# Fitting a helical minibinder to an anti-sigma factor antagonist

The site on this anti-sigma factor antagonist, from an Omnitrophica bacterium, poses a problem of mixed chemistry. Oily leucine, valine and phenylalanine side chains lie beside serines and positively charged residues. A binder has to cover the oily surface while giving partners to the polar groups it shields from water.

Target sequence: MWKKFELDTTSIKAGETPIQKVRISGYLDSSTFPQLQEHLNNLMKQGNLHYLLDLEDLDYISSAGLGVLMGILREVREKDGDLKIVNMSEKIERVFYLLGFSRLMKVYASEEEALESFQNPEKSEEEQPEDRF

Starting binder, 78 residues: DEERRELEELYEEFEPNLNKLIRMIADGESDETLEEEAREILRVMARIKEVGDFDDEEDEMFAFYNFFVKRVLEALLQ

This is the structural model for those sequences.
């Protein structure tokens, strides 16, 4: 299969909490991050506060990609929302782990756990941070 | 001037090296190889900080990446 950057968005709910699930496929780098930034900016302009990034098909992320994710997280949290991550491949998980990125972002092993955390936010704080290093 | 030119060269070196480290981590390179690259990046970052006078946004970006590279070294050295 050829490497192709794609974004696929689905509106879902955790209980009554609306969530925008965004699947990111391919390479998230300096050539592709503007598409992600524009997409999430548009969702935020629509009033969305809660995001679930599905990284199952993400093959690579660059420093620029990491920077964009952190910037988006900052903007979402400034509006009292949150952004969570699921389904990282072993390669991406190793990157997030060694860089300590999971201390800055809420990462879950499955969508089910992430959805539960939107309904019970106190639970996500207890996993951090020493257990991930 | 000469300090300005040095700073620009250091910035051009920093990001490619950081991306190289990220790729090496993703590819499962050895701990020894990762440590060597991480230390080189920190050396470049220390020089940039020594030479540069940053605005708040540049300082924030620099602190962000510095935090990540130090985390890699901490994880590798236990």
């Amino acid at each position: 299969m050829w490497k192709k950057f794609e974004l696929d968005t689905t509106s879902i709910k955790a209980g009554e909490t609306p969530i925008q699930k965004v699947r990111i496929s391919g390479y998230l780098d300096s050539s592709t991050f503007p598409q992600l930034q524009e997409h999430l900016n548009n969702l935020m302009k629509q009033g969305n506060l809660h995001y679930l990034l599905d990284l199952e098909d993400l093959d690579y992320i660059s420093s620029a990609g990491l920077g964009v994710l952190m910037g988006i997280l900052r903007e979402v949290r400034e509006k009292d929302g949150d952004l969570k991550i699921v389904n990282m491949s072993e390669k991406i998980e190793r990157v997030f782990y060694l860089l300590g990125f999971s201390r800055l972002m809420k990462v879950y092993a499955s969508e089910e756990e992430a959805l539960e955390s939107f309904q019970n936010p106190e639970k996500s704080e207890e996993e951090q941070p020493e257990d991930r290093f | 001037d000469e300090e300005r030119r040095e700073l620009e060269e250091l910035y051009e070196e920093f990001e490619p090296n950081l991306n190289k480290l990220i790729r090496m981590i993703a590819d499962g390179e050895s701990d020894e190889t990762l440590e060597e690259e991480a230390r080189e990046i920190l050396r470049v970052m220390a020089r940039i900080k020594e030479v540069g006078d940053f605005d708040d946004e540049e300082d924030e970006m620099f602190a962000f990446y510095n935090f990540f590279v130090k985390r890699v070294l901490e994880a590798l050295l236990q």

Every structure here, and every gain, loss or tie in binding, is computed rather than measured. Each design edits the template, meaning the best binder so far. The starting binder meets the target with its helices 1 and 3.

## Helix 3 and the hydrophobic patch

Is Phe68Ala expected to increase the binder's affinity for the target?

Result: Yes, an increase is expected, and this design becomes the template. Phe68 lies against the target's Leu99, Phe101 and Leu104, while alanine reaches only Leu99. Elsewhere, binder Asp27 gains a salt bridge to target Lys91, and binder Arg71 eases away from target Arg103. The ring may have been crowding the interface.

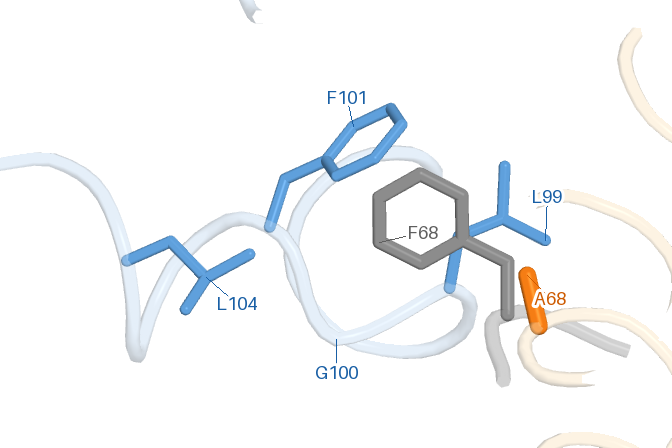
Phe68Ala near target Leu99, Phe101 and Leu104, with the old side chain gray, the new one orange and the target's residues blue. These views use one predicted model apiece and draw its polar contacts as dashes; the text follows the consensus of the predictions, so the two can differ.

## Helix 1, from the target's Ser63 to its Arg94

With Leu18Phe + Asn19Tyr, would the binder be predicted to hold on more firmly?

Result: No, far less firmly, and no reliable bound structure emerges. In the template, Leu18 rests against the target's Ser63, and Asn19 hydrogen-bonds to that serine's side chain and backbone. Two aromatic rings may be too bulky here.

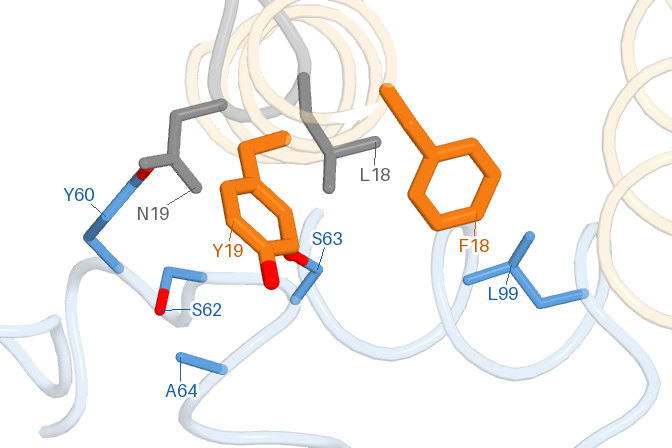
Leu18Phe + Asn19Tyr near target Tyr60, Ser62 and Ser63.

Before Asn19Leu + Ile22His goes on the order sheet, is it predicted to hurt binding?

Result: Yes, badly, leaving the binder's placement uncertain. Leucine cannot make Asn19's hydrogen bonds, and histidine puts a polar ring where Ile22 meets the target's Ser63 and Val95. Either could be responsible.

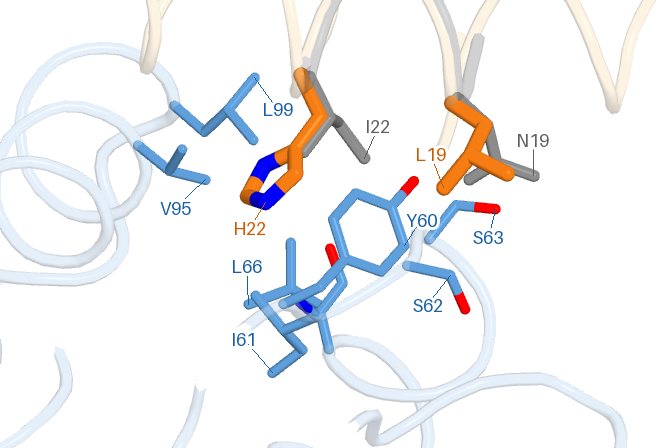
Asn19Leu + Ile22His, laid onto the template's pose, near target Ser63, Leu66 and Val95.

Is Asn19Ser expected to raise affinity?

Result: No; a decrease is expected. Serine keeps the hydrogen bonds to the target's Ser63 and adds a backbone hydrogen bond with its Tyr60. Binder Met61 and Tyr65 also gain contacts, with target Met70 and Gly67 respectively. These contacts do not explain the loss.

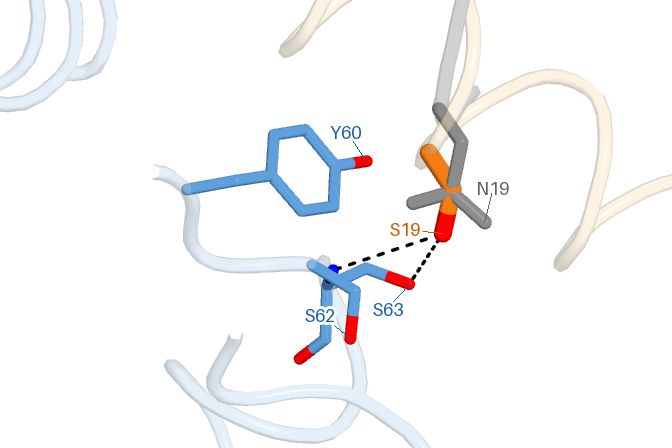
Asn19Ser near target Tyr60, Ser62 and Ser63.

Would Asn19Tyr alone give a firmer predicted grip?

Result: No, a far weaker one, with no dependable binding arrangement. Tyrosine's hydroxyl probably sits too far out to replace the amide's bonds to the target's Ser63. This edit suffices to reproduce the earlier loss, so Leu18Phe's own effect remains unknown.

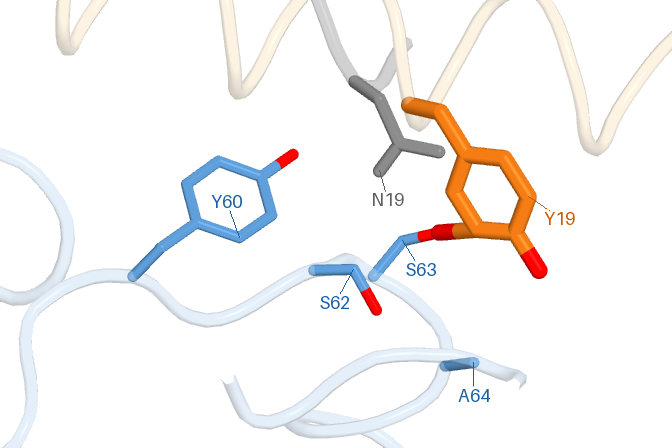
Asn19Tyr near target Ser62, Ser63 and Ala64.

Is Glu15Met + Ile25Asp + Ala26Glu predicted to hurt binding?

Result: Yes, severely, and the complex cannot be modelled with confidence. Glu15 has no consistent partner in the template, but Ile25 nestles among the target's Arg94, Val95 and Leu98, and both Ile25 and Ala26 make backbone hydrogen bonds with Arg94. Burying aspartate's charge there is a plausible cause, though it is not tested alone.

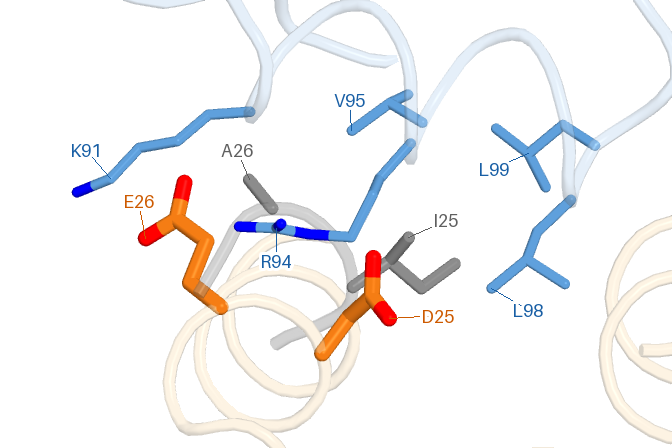
Ile25Asp and Ala26Glu, laid onto the template's pose, near target Arg94, Val95 and Leu98.

Is Leu18Ile expected to increase affinity?

Result: No; essentially no change is expected, so the template stays. Isoleucine, of the same size and similarly oily, still leans on the target's Ser63. Binder Asp27 loses its salt bridge, suggesting that this pairing contributes little.

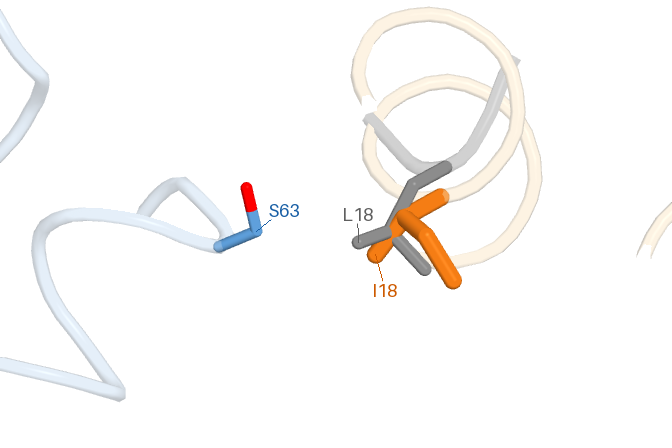
Leu18Ile beside target Ser63.

With Asn19Leu + Ile22Met, would the modelled binder hold on more tightly?

Result: No, much less tightly, and its position is unresolved. Methionine preserves the hydrophobic character of position 22, but leucine again removes the side-chain hydrogen bonds to the target's Ser63. That shared edit casts suspicion on position 19 without clearing methionine.

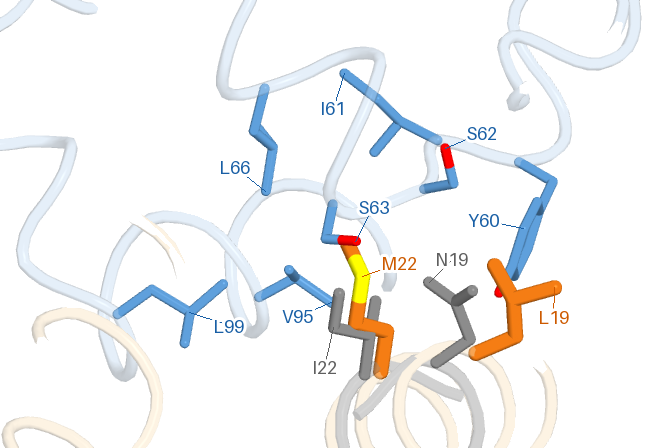
Asn19Leu + Ile22Met near target Ser63, Leu66 and Val95.

Before ordering Ala26Arg + Asp27Tyr, should we expect binding to suffer?

Result: Yes, a steep drop is predicted, with no trustworthy complex. In the template, Ala26 makes a backbone hydrogen bond with the target's Arg94, and Asp27 pairs with its Lys91. Adding a positive charge while removing a negative one probably suits these basic neighbors poorly.

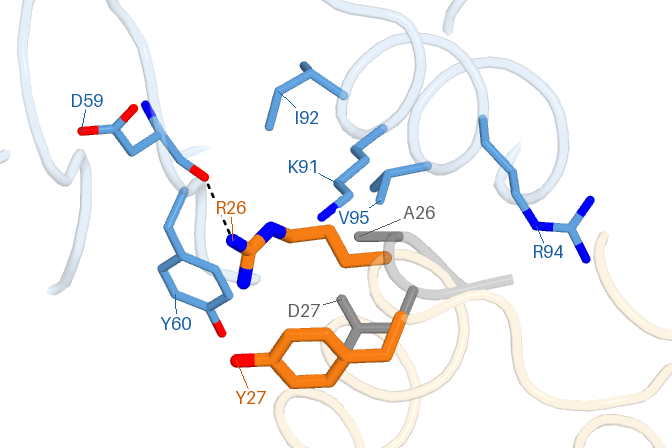
Ala26Arg + Asp27Tyr near target Lys91, Arg94 and Val95.

## The middle of helix 3 and the tip of helix 1

Is Tyr65Ser expected to strengthen binding?

Result: No; a decrease is expected. Tyr65 hydrogen-bonds to the backbone of the target's Ser63 and lies against Ser63 and Phe101. Serine also has a hydroxyl but apparently lacks the reach, and makes no lasting contact. Binder Asp27's salt bridge also disappears.

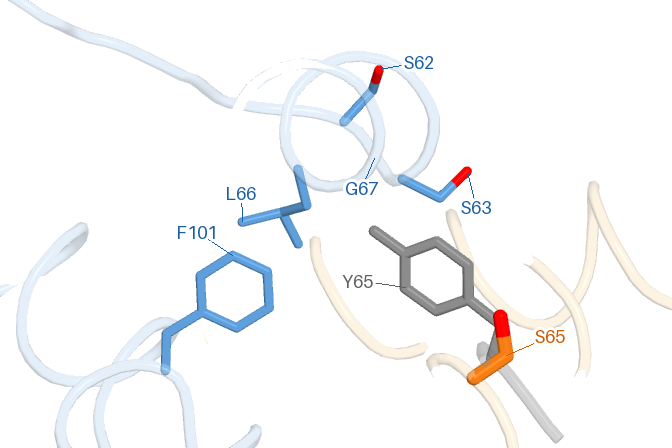
Tyr65Ser near target Ser63, Gly67 and Phe101.

Would Phe64Leu + Tyr65Ile give a firmer predicted hold?

Result: No, a much looser one, without a credible bound arrangement. Both original rings touch the target's Phe101. Their replacements remain hydrophobic but are shorter, and isoleucine cannot supply Tyr65's hydrogen bond, which may account for part of the loss.

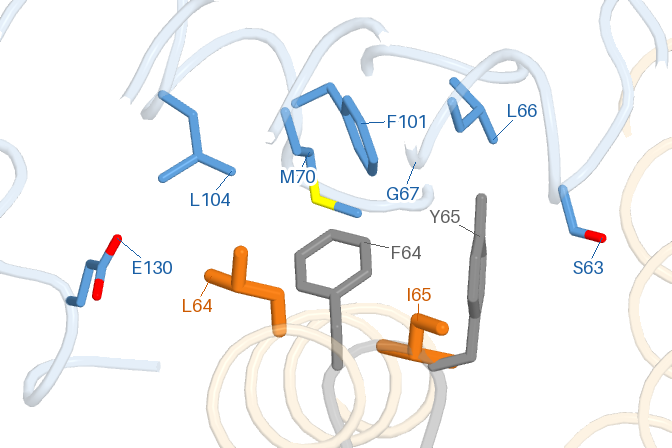
Phe64Leu + Tyr65Ile near target Ser63, Met70 and Phe101.

Is Ala26Pro predicted to harm binding?

Result: Yes, modelled binding suffers. Proline touches the target's Lys91 and Val95, and binder Met61 reaches target Met70. However, the backbone hydrogen bond with target Arg94 goes, as does binder Asp27's salt bridge. Proline's constrained backbone may distort the helix end.

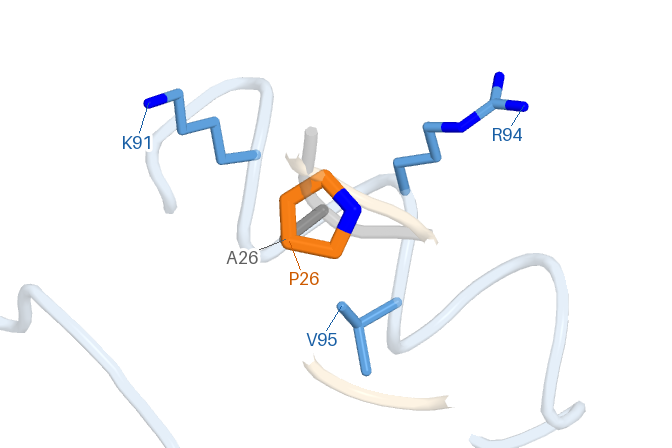
Ala26Pro near target Lys91, Arg94 and Val95.

Is Phe64Thr expected to increase affinity?

Result: No; it is expected to stay about level, and the edit is not kept. Threonine still touches the target's Phe101, which binder Ala68 now reaches too. A ring at 64 seems dispensable, pointing toward Tyr65Ile in the earlier pair.

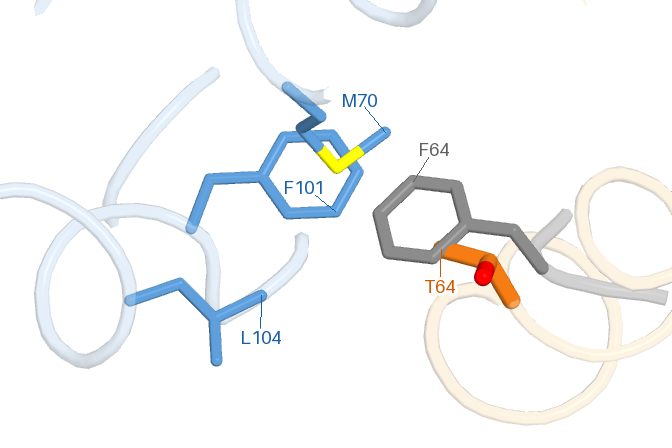
Phe64Thr near target Met70, Phe101 and Leu104.

## Around the target's Leu98 and the rim of the site

With Arg71Ala + Ala75Lys, would the binder be predicted to hold on more firmly?

Result: Yes, more firmly, and both edits enter the template. Arg71 only grazes the target's Leu98, Leu99, Gly100 and Arg103, and alanine grazes all but Arg103. Ala75 just brushes target Leu98, whereas lysine lays its long chain against Tyr97 and Leu98. That added burial may outweigh lysine's like charge near Arg103 and the loss of binder Asp27's salt bridge, but neither edit is tested alone.

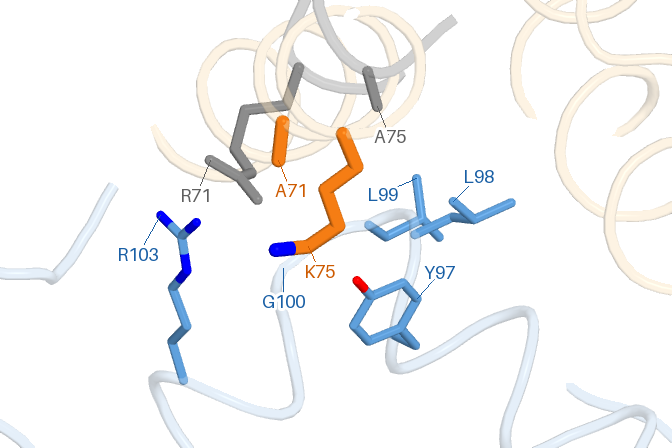
Arg71Ala + Ala75Lys near target Tyr97, Leu98 and Arg103.

Before Val72Met + Gln78Asp is ordered, is it predicted to hurt binding?

Result: Yes, a loss is predicted. Val72 fits against the target's Leu98 and Leu99, with a backbone-to-backbone hydrogen bond to Leu98. Methionine keeps only the side-chain contact with Leu98, although binder Lys75 gains a hydrogen bond to target Tyr97's backbone. Neither residue at 78 has a steady partner, making position 72 the likelier cause.

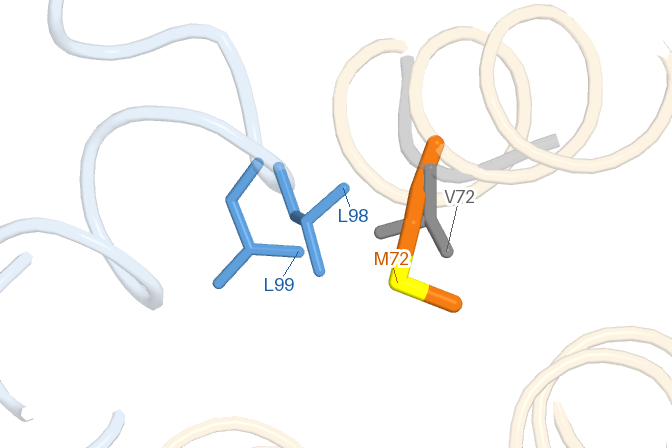
Val72Met beside target Leu98 and Leu99.

Is Gly28Asp + Glu60Arg expected to improve affinity?

Result: No; a decrease is expected. In the binder's loop, aspartate settles against the target's Arg94, which glycine only skims. On helix 3, Glu60's salt bridge with target Arg74 gives way to two neighboring positive charges, the more likely source of the loss.

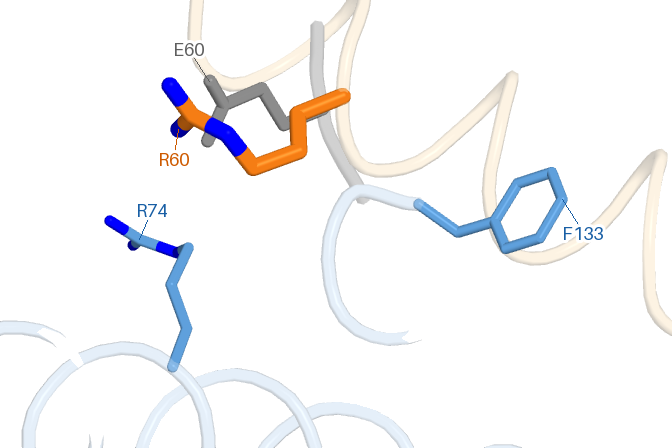
Glu60Arg near target Arg74 and Phe133.

Would Leu18Arg + Asn19Pro + Lys75Leu tighten the predicted grip?

Result: No, it loosens greatly, and no convincing complex is found. Arginine brings charge to Leu18's contact with the target's Ser63, while proline removes Asn19's hydrogen-bonding amide and may bend helix 1. Those changes obscure whether leucine could replace Lys75 against target Tyr97 and Leu98.

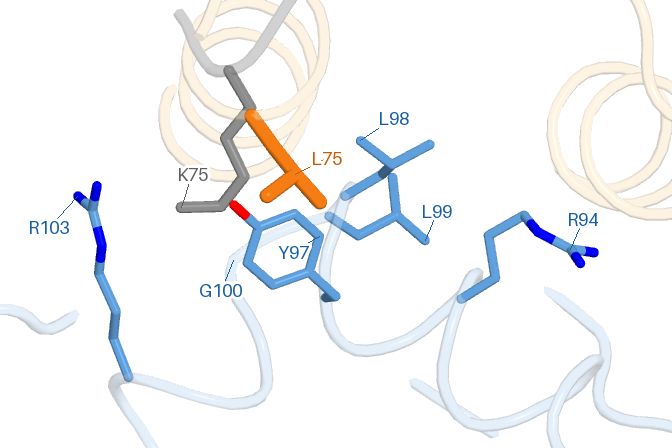
Lys75Leu, laid onto the template's pose, near target Tyr97, Leu98 and Arg103.

Is Gly28Ala + Phe67Trp + Ala71Ser predicted to hurt binding?

Result: No, it is predicted to help, and all three edits are kept. Ala28 makes fuller contact with the target's Arg94 than glycine does. Phe67 touches target Phe133, and the larger tryptophan extends to Gly100 and Leu104 as well. Where Ala71 makes only glancing contact, serine hydrogen-bonds to the backbones of target Leu98 and Gly100 and rests against Leu99. Any of these could contribute.

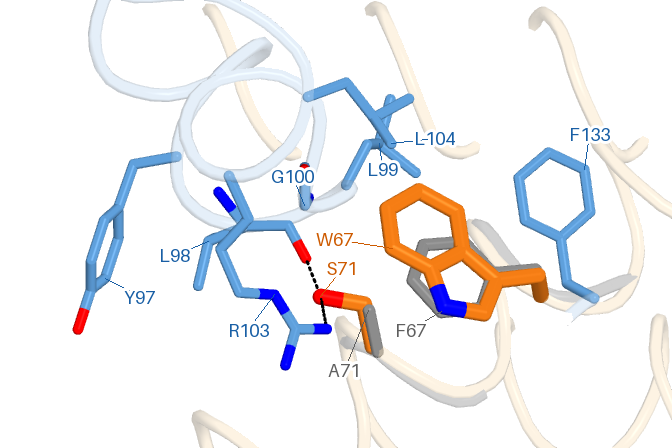
Phe67Trp and Ala71Ser near target Leu98, Gly100, Leu104 and Phe133.

## What this target wants from a binder

That design is the best overall, carrying Gly28Ala + Phe67Trp + Phe68Ala + Arg71Ser + Ala75Lys. Its interface is confidently modelled, and it is predicted to bind far better than the start.

Final binder: DEERRELEELYEEFEPNLNKLIRMIADAESDETLEEEAREILRVMARIKEVGDFDDEEDEMFAFYNWAVKSVLEKLLQ

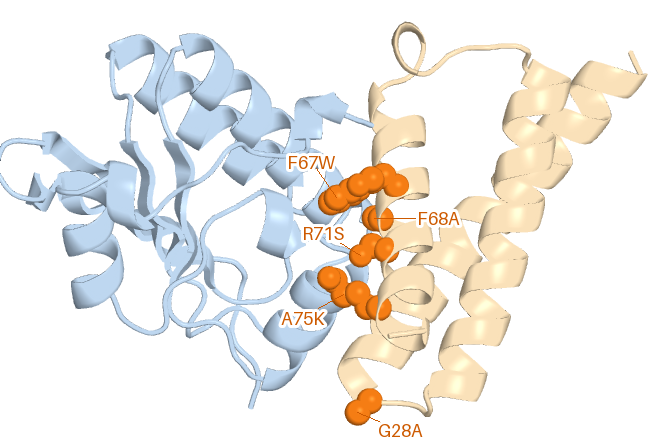
The final complex, with the target pale blue, the binder pale orange and side chains that differ from the start as orange spheres.

On helix 1, the predictions favor Asn19 for hydrogen bonding to the target's Ser63, with leucine or isoleucine at 18. They favor keeping hydrophobic Ile22 and Ile25 against target Val95, and small Ala26 and Ala28 beside target Arg94, though the evidence for these comes mostly from combined edits.

On helix 3, they favor Tyr65 for its reach and hydroxyl, small Ala68 and compact Val72 against target Leu99, and acidic Glu60 opposite target Arg74. Broad Trp67, hydrogen-bonding Ser71 and long Lys75 belong to favored combinations. Position 64 tolerates threonine, and Asp27's salt bridge appears optional.

The predictions argue against replacing Asn19, shortening Tyr65, or putting proline at 26 or phenylalanine at 68. More tentatively, they disfavor burying a charge at 25 and placing arginine at 26 or 60, where it faces the target's own positive charges.